# Substitutions in a nanobody against an SRPBCC family protein

The target is an SRPBCC family protein from Myxococcota, and the binder is a 116-residue nanobody. All structures and binding changes here are computed predictions, not measurements.

Target sequence: MRRCDISLELDCPPERFWQLYFDADFNRETFVDALGWEPPTILEFRSDEREIVRNLSARPRLDIPGKVAKLIGEQLGYREWGRFDRGRSEFVFRHRTNIFGERMKMSGRSSGEPLGEARMRWRTKIDIECSILGVGRLLERTVEQNIEKSYPVCARYWNRWLAAHPNAKSAS

Starting design: EVQLVESGGGLVQAGGSLGLSCSASGLVSNIYRYGWYRQAPGKQREFVARIRFLGITDYADTVKGRFTISRDNAKNTVYLQMNSLKPEDTAVYYCSSRDYLGNDYWGQGTLVTVSS

This is the structural model for those sequences.
Amino acid sequence: MRRCDISLELDCPPERFWQLYFDADFNRETFVDALGWEPPTILEFRSDEREIVRNLSARPRLDIPGKVAKLIGEQLGYREWGRFDRGRSEFVFRHRTNIFGERMKMSGRSSGEPLGEARMRWRTKIDIECSILGVGRLLERTVEQNIEKSYPVCARYWNRWLAAHPNAKSAS
Amino acid sequence: EVQLVESGGGLVQAGGSLGLSCSASGLVSNIYRYGWYRQAPGKQREFVARIRFLGITDYADTVKGRFTISRDNAKNTVYLQMNSLKPEDTAVYYCSSRDYLGNDYWGQGTLVTVSS
Repeated sequence: MRRCDISLELDCPPERFWQLYFDADFNRETFVDALGWEPPTILEFRSDEREIVRNLSARPRLDIPGKVAKLIGEQLGYREWGRFDRGRSEFVFRHRTNIFGERMKMSGRSSGEPLGEARMRWRTKIDIECSILGVGRLLERTVEQNIEKSYPVCARYWNRWLAAHPNAKSAS
Repeated sequence: EVQLVESGGGLVQAGGSLGLSCSASGLVSNIYRYGWYRQAPGKQREFVARIRFLGITDYADTVKGRFTISRDNAKNTVYLQMNSLKPEDTAVYYCSSRDYLGNDYWGQGTLVTVSS
């Protein structure tokens, strides 16, 4: 098992961030324009006063060593099951890939901590577990390295987007 | 299901102004964006304006600076203010919405006629 703990600063307050995070156009733009991935597909979305439930599928573009690339092939994708708890202001999620089933598991939690009135610290903790004999540690490290690269890319994109949309930075 | 009902269409002289409104009902909590499209006789339906969550707007080049989309979340109503109208703005104007699952909903349309 590998564990990631990533903290990044964003140029909006937490409530505004979660509104953007769950906006379907913004989510698509993050995947496509920030990460260079194919557009995600939202498979379930439900929102009420207590929570947001979102399930999606995605096809990531990972930086993968040649040995790992042979194991994965060209059709890597994943499903995400996510729940945002409005009372706790916390997003909890699980991922499963299309090619390893329960042998490759990823789960995490994400929160926003205010840094004054206009900024926040976006913190995400992720557990990565692969039980595939002989290659499990290599796969866990590969996923960890890609997460550590992609999360800062998203944060930089989001801060550039916020600078270009000053009305979206302000709480209303 | 989401239902959209447009109103405010009519006849106006070139250079005039007209405000359209669109009332949304049903499962509106699943809608993340609204828009206006228009269709002139013999032409395909074309994009006019769109308002996303948090009030982010997009406009067709042909209406930028003349048209303004806005929304009132408390009333579930979307507006299109049209200024400096031209005869080529004559069309049936349709309100649209899109939910998180990718379904599109359309109103019945309201006719706008701009006379010279």

Numbering runs sequentially along each chain and follows no antibody scheme. All three CDR loops of the starting design reach the target. In CDR1, Y32 lies against target A24 and D25 and hydrogen-bonds to D25, which also forms a salt bridge with binder R33. In CDR2, R52 touches target D25 and pairs with target E29, while F53 meets target Q19, L54 covers target Q19 and L20, and I56 rests on target W161. In CDR3, Y100 spans target A24 and F45, and L101 touches target E44.

## 1. L54M/L101I

Introduced into the binder, L54M/L101I lowers the predicted affinity. Beforehand, L54 sits against Q19 and L20 on a target helix, and L101 against E44 on a target strand. The variant cannot be placed reliably, so its contacts are unknown. Both substitutions stay hydrophobic while changing shape, and neither can be blamed alone.

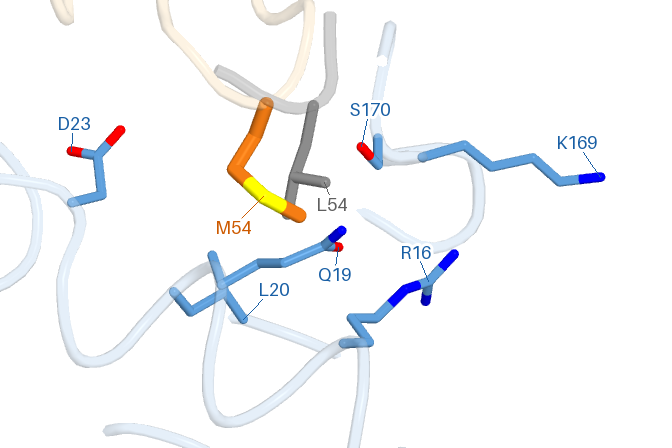
L54M near target R16, Q19, L20 and D23, with the old side chain gray, the new one orange and target residues blue. Dashes in these pictures mark polar contacts in a single prediction; only those that persist from model to model count as bonds in the text.

## 2. Y100R

The Y100R variant is predicted to be a worse binder than the running best, still the starting design. An aromatic ring lying on target A24 and F45 gives way to a flexible cation, and no dependable pose emerges. Arginine may be a poor match for these nonpolar side chains.

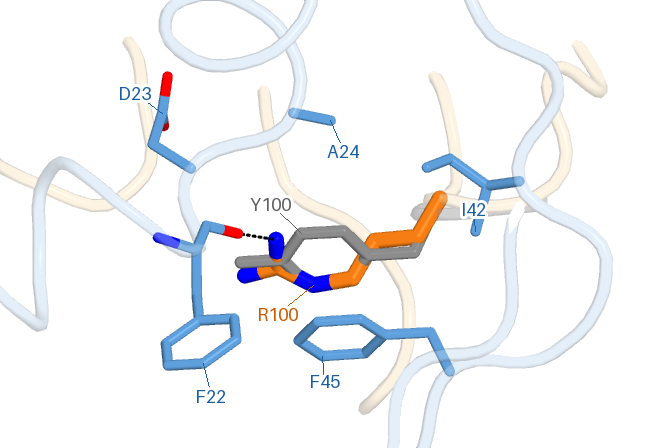
Y100R beside target F22, D23, A24, I42 and F45.

## 3. R52P/L101I

Introduced into the running best, R52P/L101I produces a loss in modelled binding. Proline cannot reproduce the salt bridge from R52 to target E29, and it restricts the backbone. Either effect could hurt, but the pose is uncertain, and L101I also alters the side chain facing target E44.

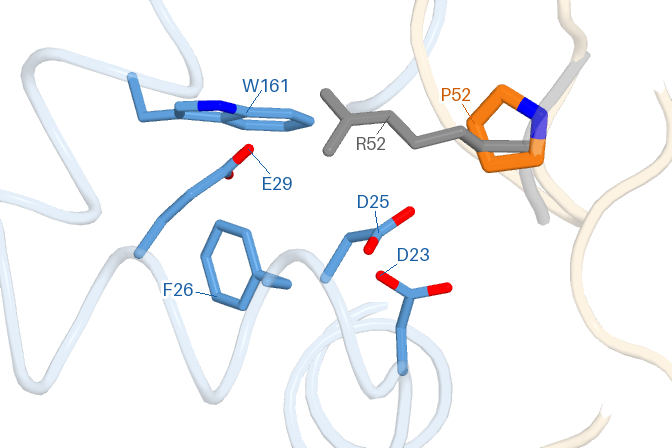
R52P laid onto the earlier pose, near target D23, D25, F26, E29 and W161.

## 4. L54Y/I56R

Judged against the running best, the L54Y/I56R variant's predicted hold on the target is looser. The aliphatic side chains meeting target Q19, L20 and W161 become larger and more polar. With no trustworthy placement for the variant, contacts cannot explain the loss, and the starting design stays.

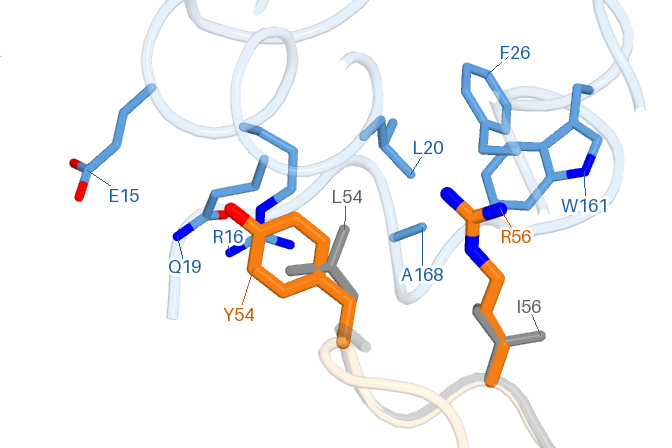
L54Y/I56R laid onto the earlier pose, near target R16, Q19, L20 and W161.

## 5. L54E

Judged against the running best, L54E confers improved predicted binding. The glutamate keeps the leucine's contact with target Q19, leaves target L20 and forms a salt bridge with target R86. The nanobody shifts, bringing its R52 against target D23 and its F53 against target F22 and D23. The charge pair and the added packing plausibly both help. L54E is carried forward.

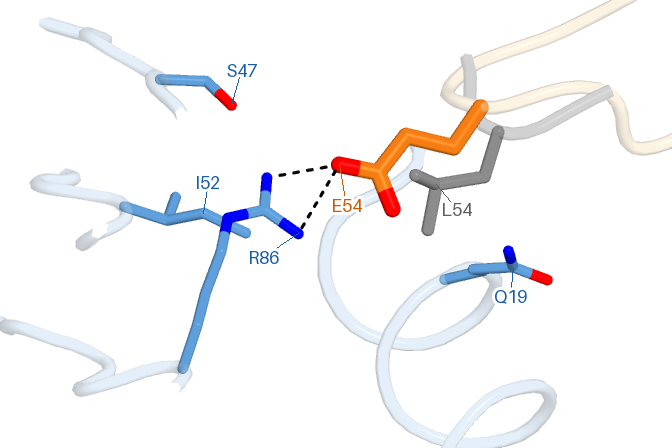
L54E near target Q19, S47, I52 and R86, with the old binder laid onto the new pose.

## 6. F53I

Introduced into the binder, F53I gives a greatly improved predicted affinity. The phenylalanine touches target Q19, F22, D23, F45, S47 and I52, with a backbone hydrogen bond to D23. The smaller isoleucine settles on target Q19, L20 and D23 as the pose moves again.

Binder E54 now pairs with target R16, and binder I56 lies against target W161 and H165. In exchange, binder Y32 loses its hydrogen bond to target D25, and binder R52 its packing and salt bridge with target D23. The gain probably reflects a better seating of CDR2 as a whole. F53I joins L54E in the running best.

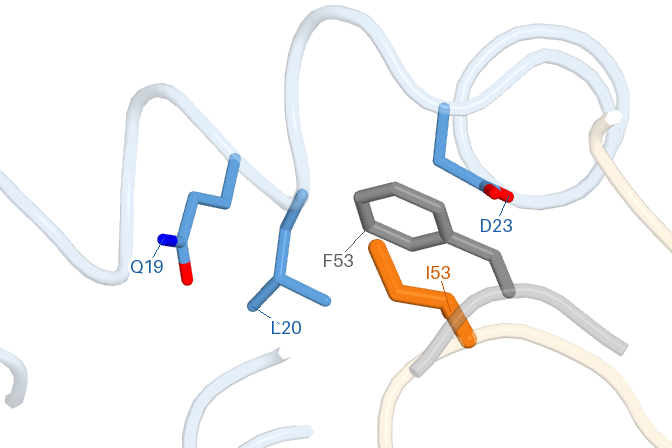
F53I near target Q19, L20 and D23, with the old binder laid onto the new pose.

## 7. Y32N/Y100Q

The Y32N/Y100Q variant looks, as modelled, like a better binder than the running best. Where Y32 only leans on target A24 and D25, N32 hydrogen-bonds to D25. Where Y100 covers target D23, A24 and F45, Q100 keeps the F45 contact and hydrogen-bonds to the A24 backbone. Binder L101 also reaches target F45, while binder R52 comes off target D25.

The amides seem to suit this partly polar surface by trading bulk for hydrogen bonds, though their separate shares are unknown. Both are carried forward.

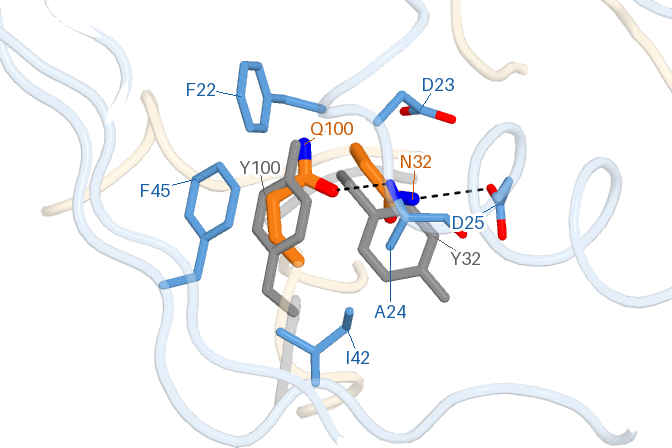
Y32N/Y100Q around target D23, A24, D25 and F45.

## 8. N32D

Introduced into the running best, N32D produces a large loss in predicted binding. Aspartate has nearly the shape of asparagine, but it cannot donate the hydrogen bond to target D25 and it brings a like charge. Repulsion is a likely cause, although there is no reliable pose to confirm it.

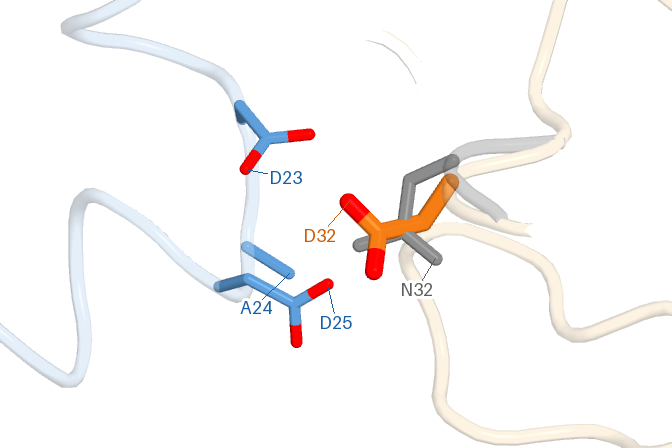
N32D laid onto the earlier pose, beside target D23, A24 and D25.

## 9. D58I

Judged against the running best, the D58I variant's computed hold is neither firmer nor looser. Neither side chain makes lasting contact with the target from this CDR2 position, which fits the indifference to losing a charge. The substitution is not kept.

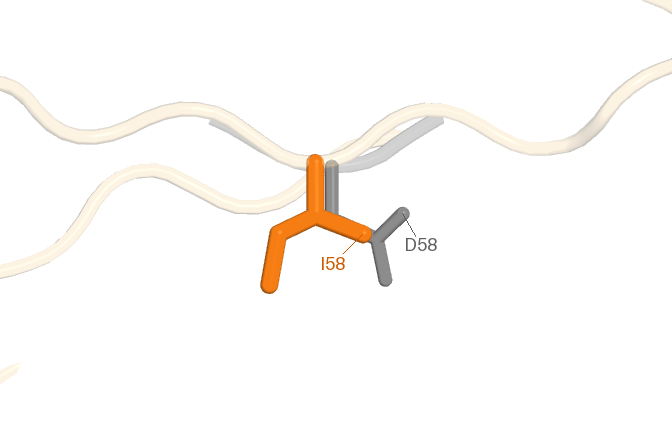
D58I, with no target residue close enough to be drawn.

## 10. N32R/E54I

Judged against the running best, N32R/E54I confers diminished predicted binding. R32 touches target A24 and D25 and replaces the hydrogen bond to D25 with a salt bridge. I54 contacts target L20, D23 and W161, but has only a backbone hydrogen bond to target R16 where E54 has a salt bridge. Binder I53 also comes away from target L20 and D23. The CDR2 losses may outweigh the new charge pair, though neither substitution is tested alone.

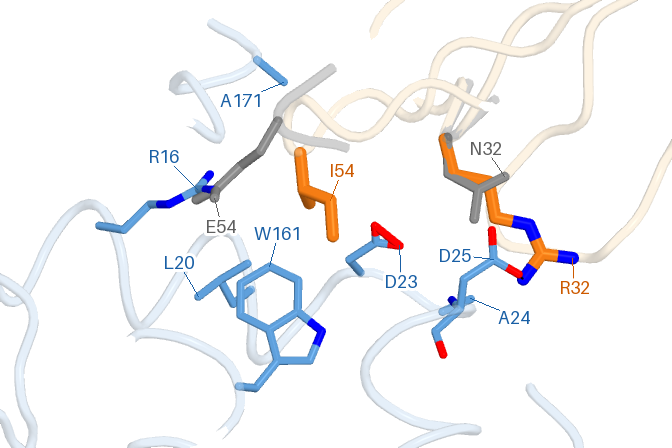
N32R/E54I among target R16, L20, D23, A24, D25 and W161.

## 11. R52Y

Introduced into the binder, R52Y severely compromises the predicted affinity. The salt bridge with target E29 disappears, the tyrosine finds no stable partner, and the nanobody changes position. The arginine's charge pair probably anchors the pose, a reading also consistent with R52P/L101I.

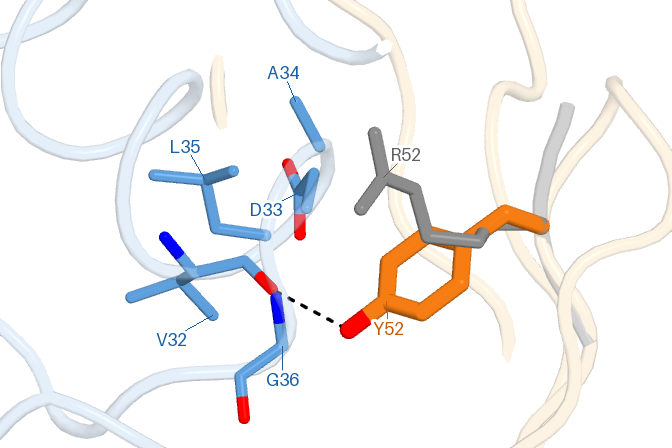
R52Y near target V32, D33, A34, L35 and G36, with the old binder laid onto the new pose.

## 12. G55W

The G55W variant is expected to be a worse binder than the running best. G55 has no consistent target contact, and the tryptophan merely grazes target A168. Elsewhere, binder S29 gains a hydrogen bond to the target S47 backbone, and binder R52 and I53 meet target D25 and Q19, respectively. These gains do not explain the loss; the loop may need glycine's small size or backbone freedom.

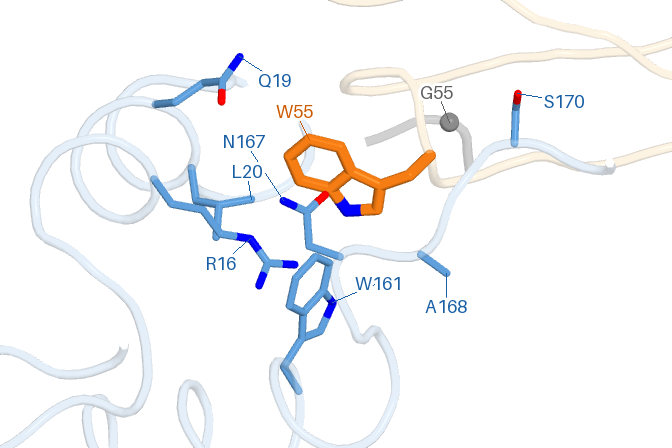
G55W near target R16, L20, W161, N167 and A168.

## 13. E54Q

Introduced into the running best, E54Q produces a loss in computed binding. The glutamine stays on target L20, hydrogen-bonds to the side chain and backbone of target R16, and reaches target A168, K169 and S170, with a backbone-to-backbone hydrogen bond to K169. What it lacks is the salt bridge to R16. Since the two side chains are similar in size, the charge appears to be worth more than the added neutral contacts.

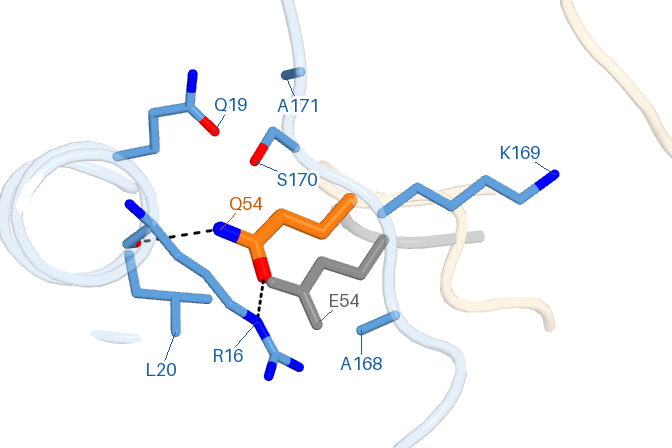
E54Q among target R16, L20, A168, K169 and S170.

## 14. E54I/G55I

Judged against the running best, the E54I/G55I variant's modelled hold is looser. I54 only brushes target R16, losing both the salt bridge and the contact with target L20. I55 gains contact with target N167 and A168, and binder S29 hydrogen-bonds to the target S47 backbone. The outcome fits the earlier losses on replacing E54 or G55, without showing which matters more here.

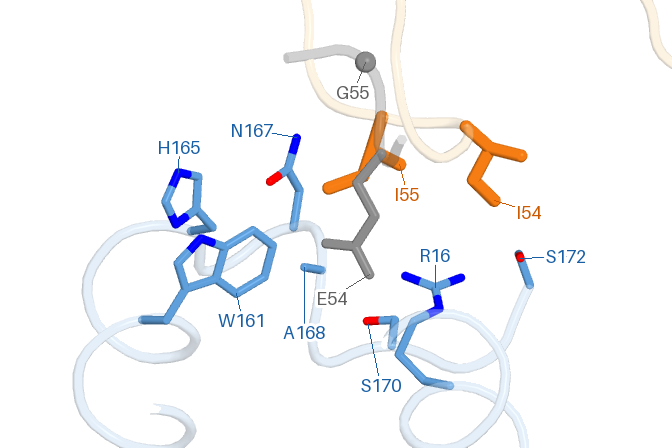
E54I/G55I near target R16, W161, H165, N167 and A168.

## 15. N30Y/I56Y

Judged against the running best, N30Y/I56Y confers sharply diminished predicted binding. N30 skims target F45 and S47, whereas Y30 rests on S47. Y56 keeps the isoleucine's contacts with target W161 and H165 and adds a hydrogen bond to H165, while binder R33 gains packing against target D25. However, binder I53 leaves target L20, and binder E54 loses its salt bridge to target R16. One or both rings may be accommodated at the expense of those CDR2 contacts.

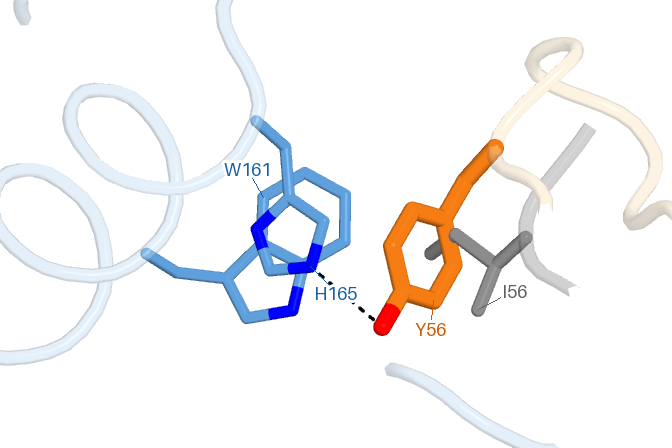
I56Y beside target W161 and H165.

## The final design and what the target wants

The best design overall is Y32N/F53I/L54E/Y100Q, reached in trial 7. It is predicted to bind far better than the start, and its interface is modelled with confidence.

Final design: EVQLVESGGGLVQAGGSLGLSCSASGLVSNINRYGWYRQAPGKQREFVARIRIEGITDYADTVKGRFTISRDNAKNTVYLQMNSLKPEDTAVYYCSSRDQLGNDYWGQGTLVTVSS

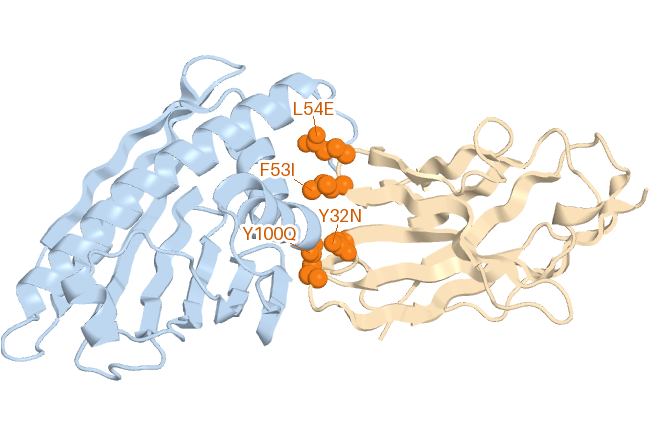
The whole final complex, with the target pale blue, the binder pale orange and the side chains of Y32N/F53I/L54E/Y100Q as orange spheres.

The predictions favor complementary charges along the target's helices: binder E54 against target R16, binder R52 against target E29, and binder R33, never varied, against target D25. Alongside these they favor aliphatic side chains, with binder I53 on target L20 and D23 and, less directly tested, binder I56 on target W161 and H165.

Neutral amides are favored as a pair at binder positions 32 and 100, where they hydrogen-bond to target D25 and the target A24 backbone. Binder L101 lies along the target strand from I42 to F45, and framework N73 hydrogen-bonds to the backbone of target S172.

In the binder, the predictions argue against an acid at 32, arginine at 100, bulk at 55, and removing the charge at 52 or 54. They also disfavor contacts gained at the cost of the salt bridge between binder E54 and target R16.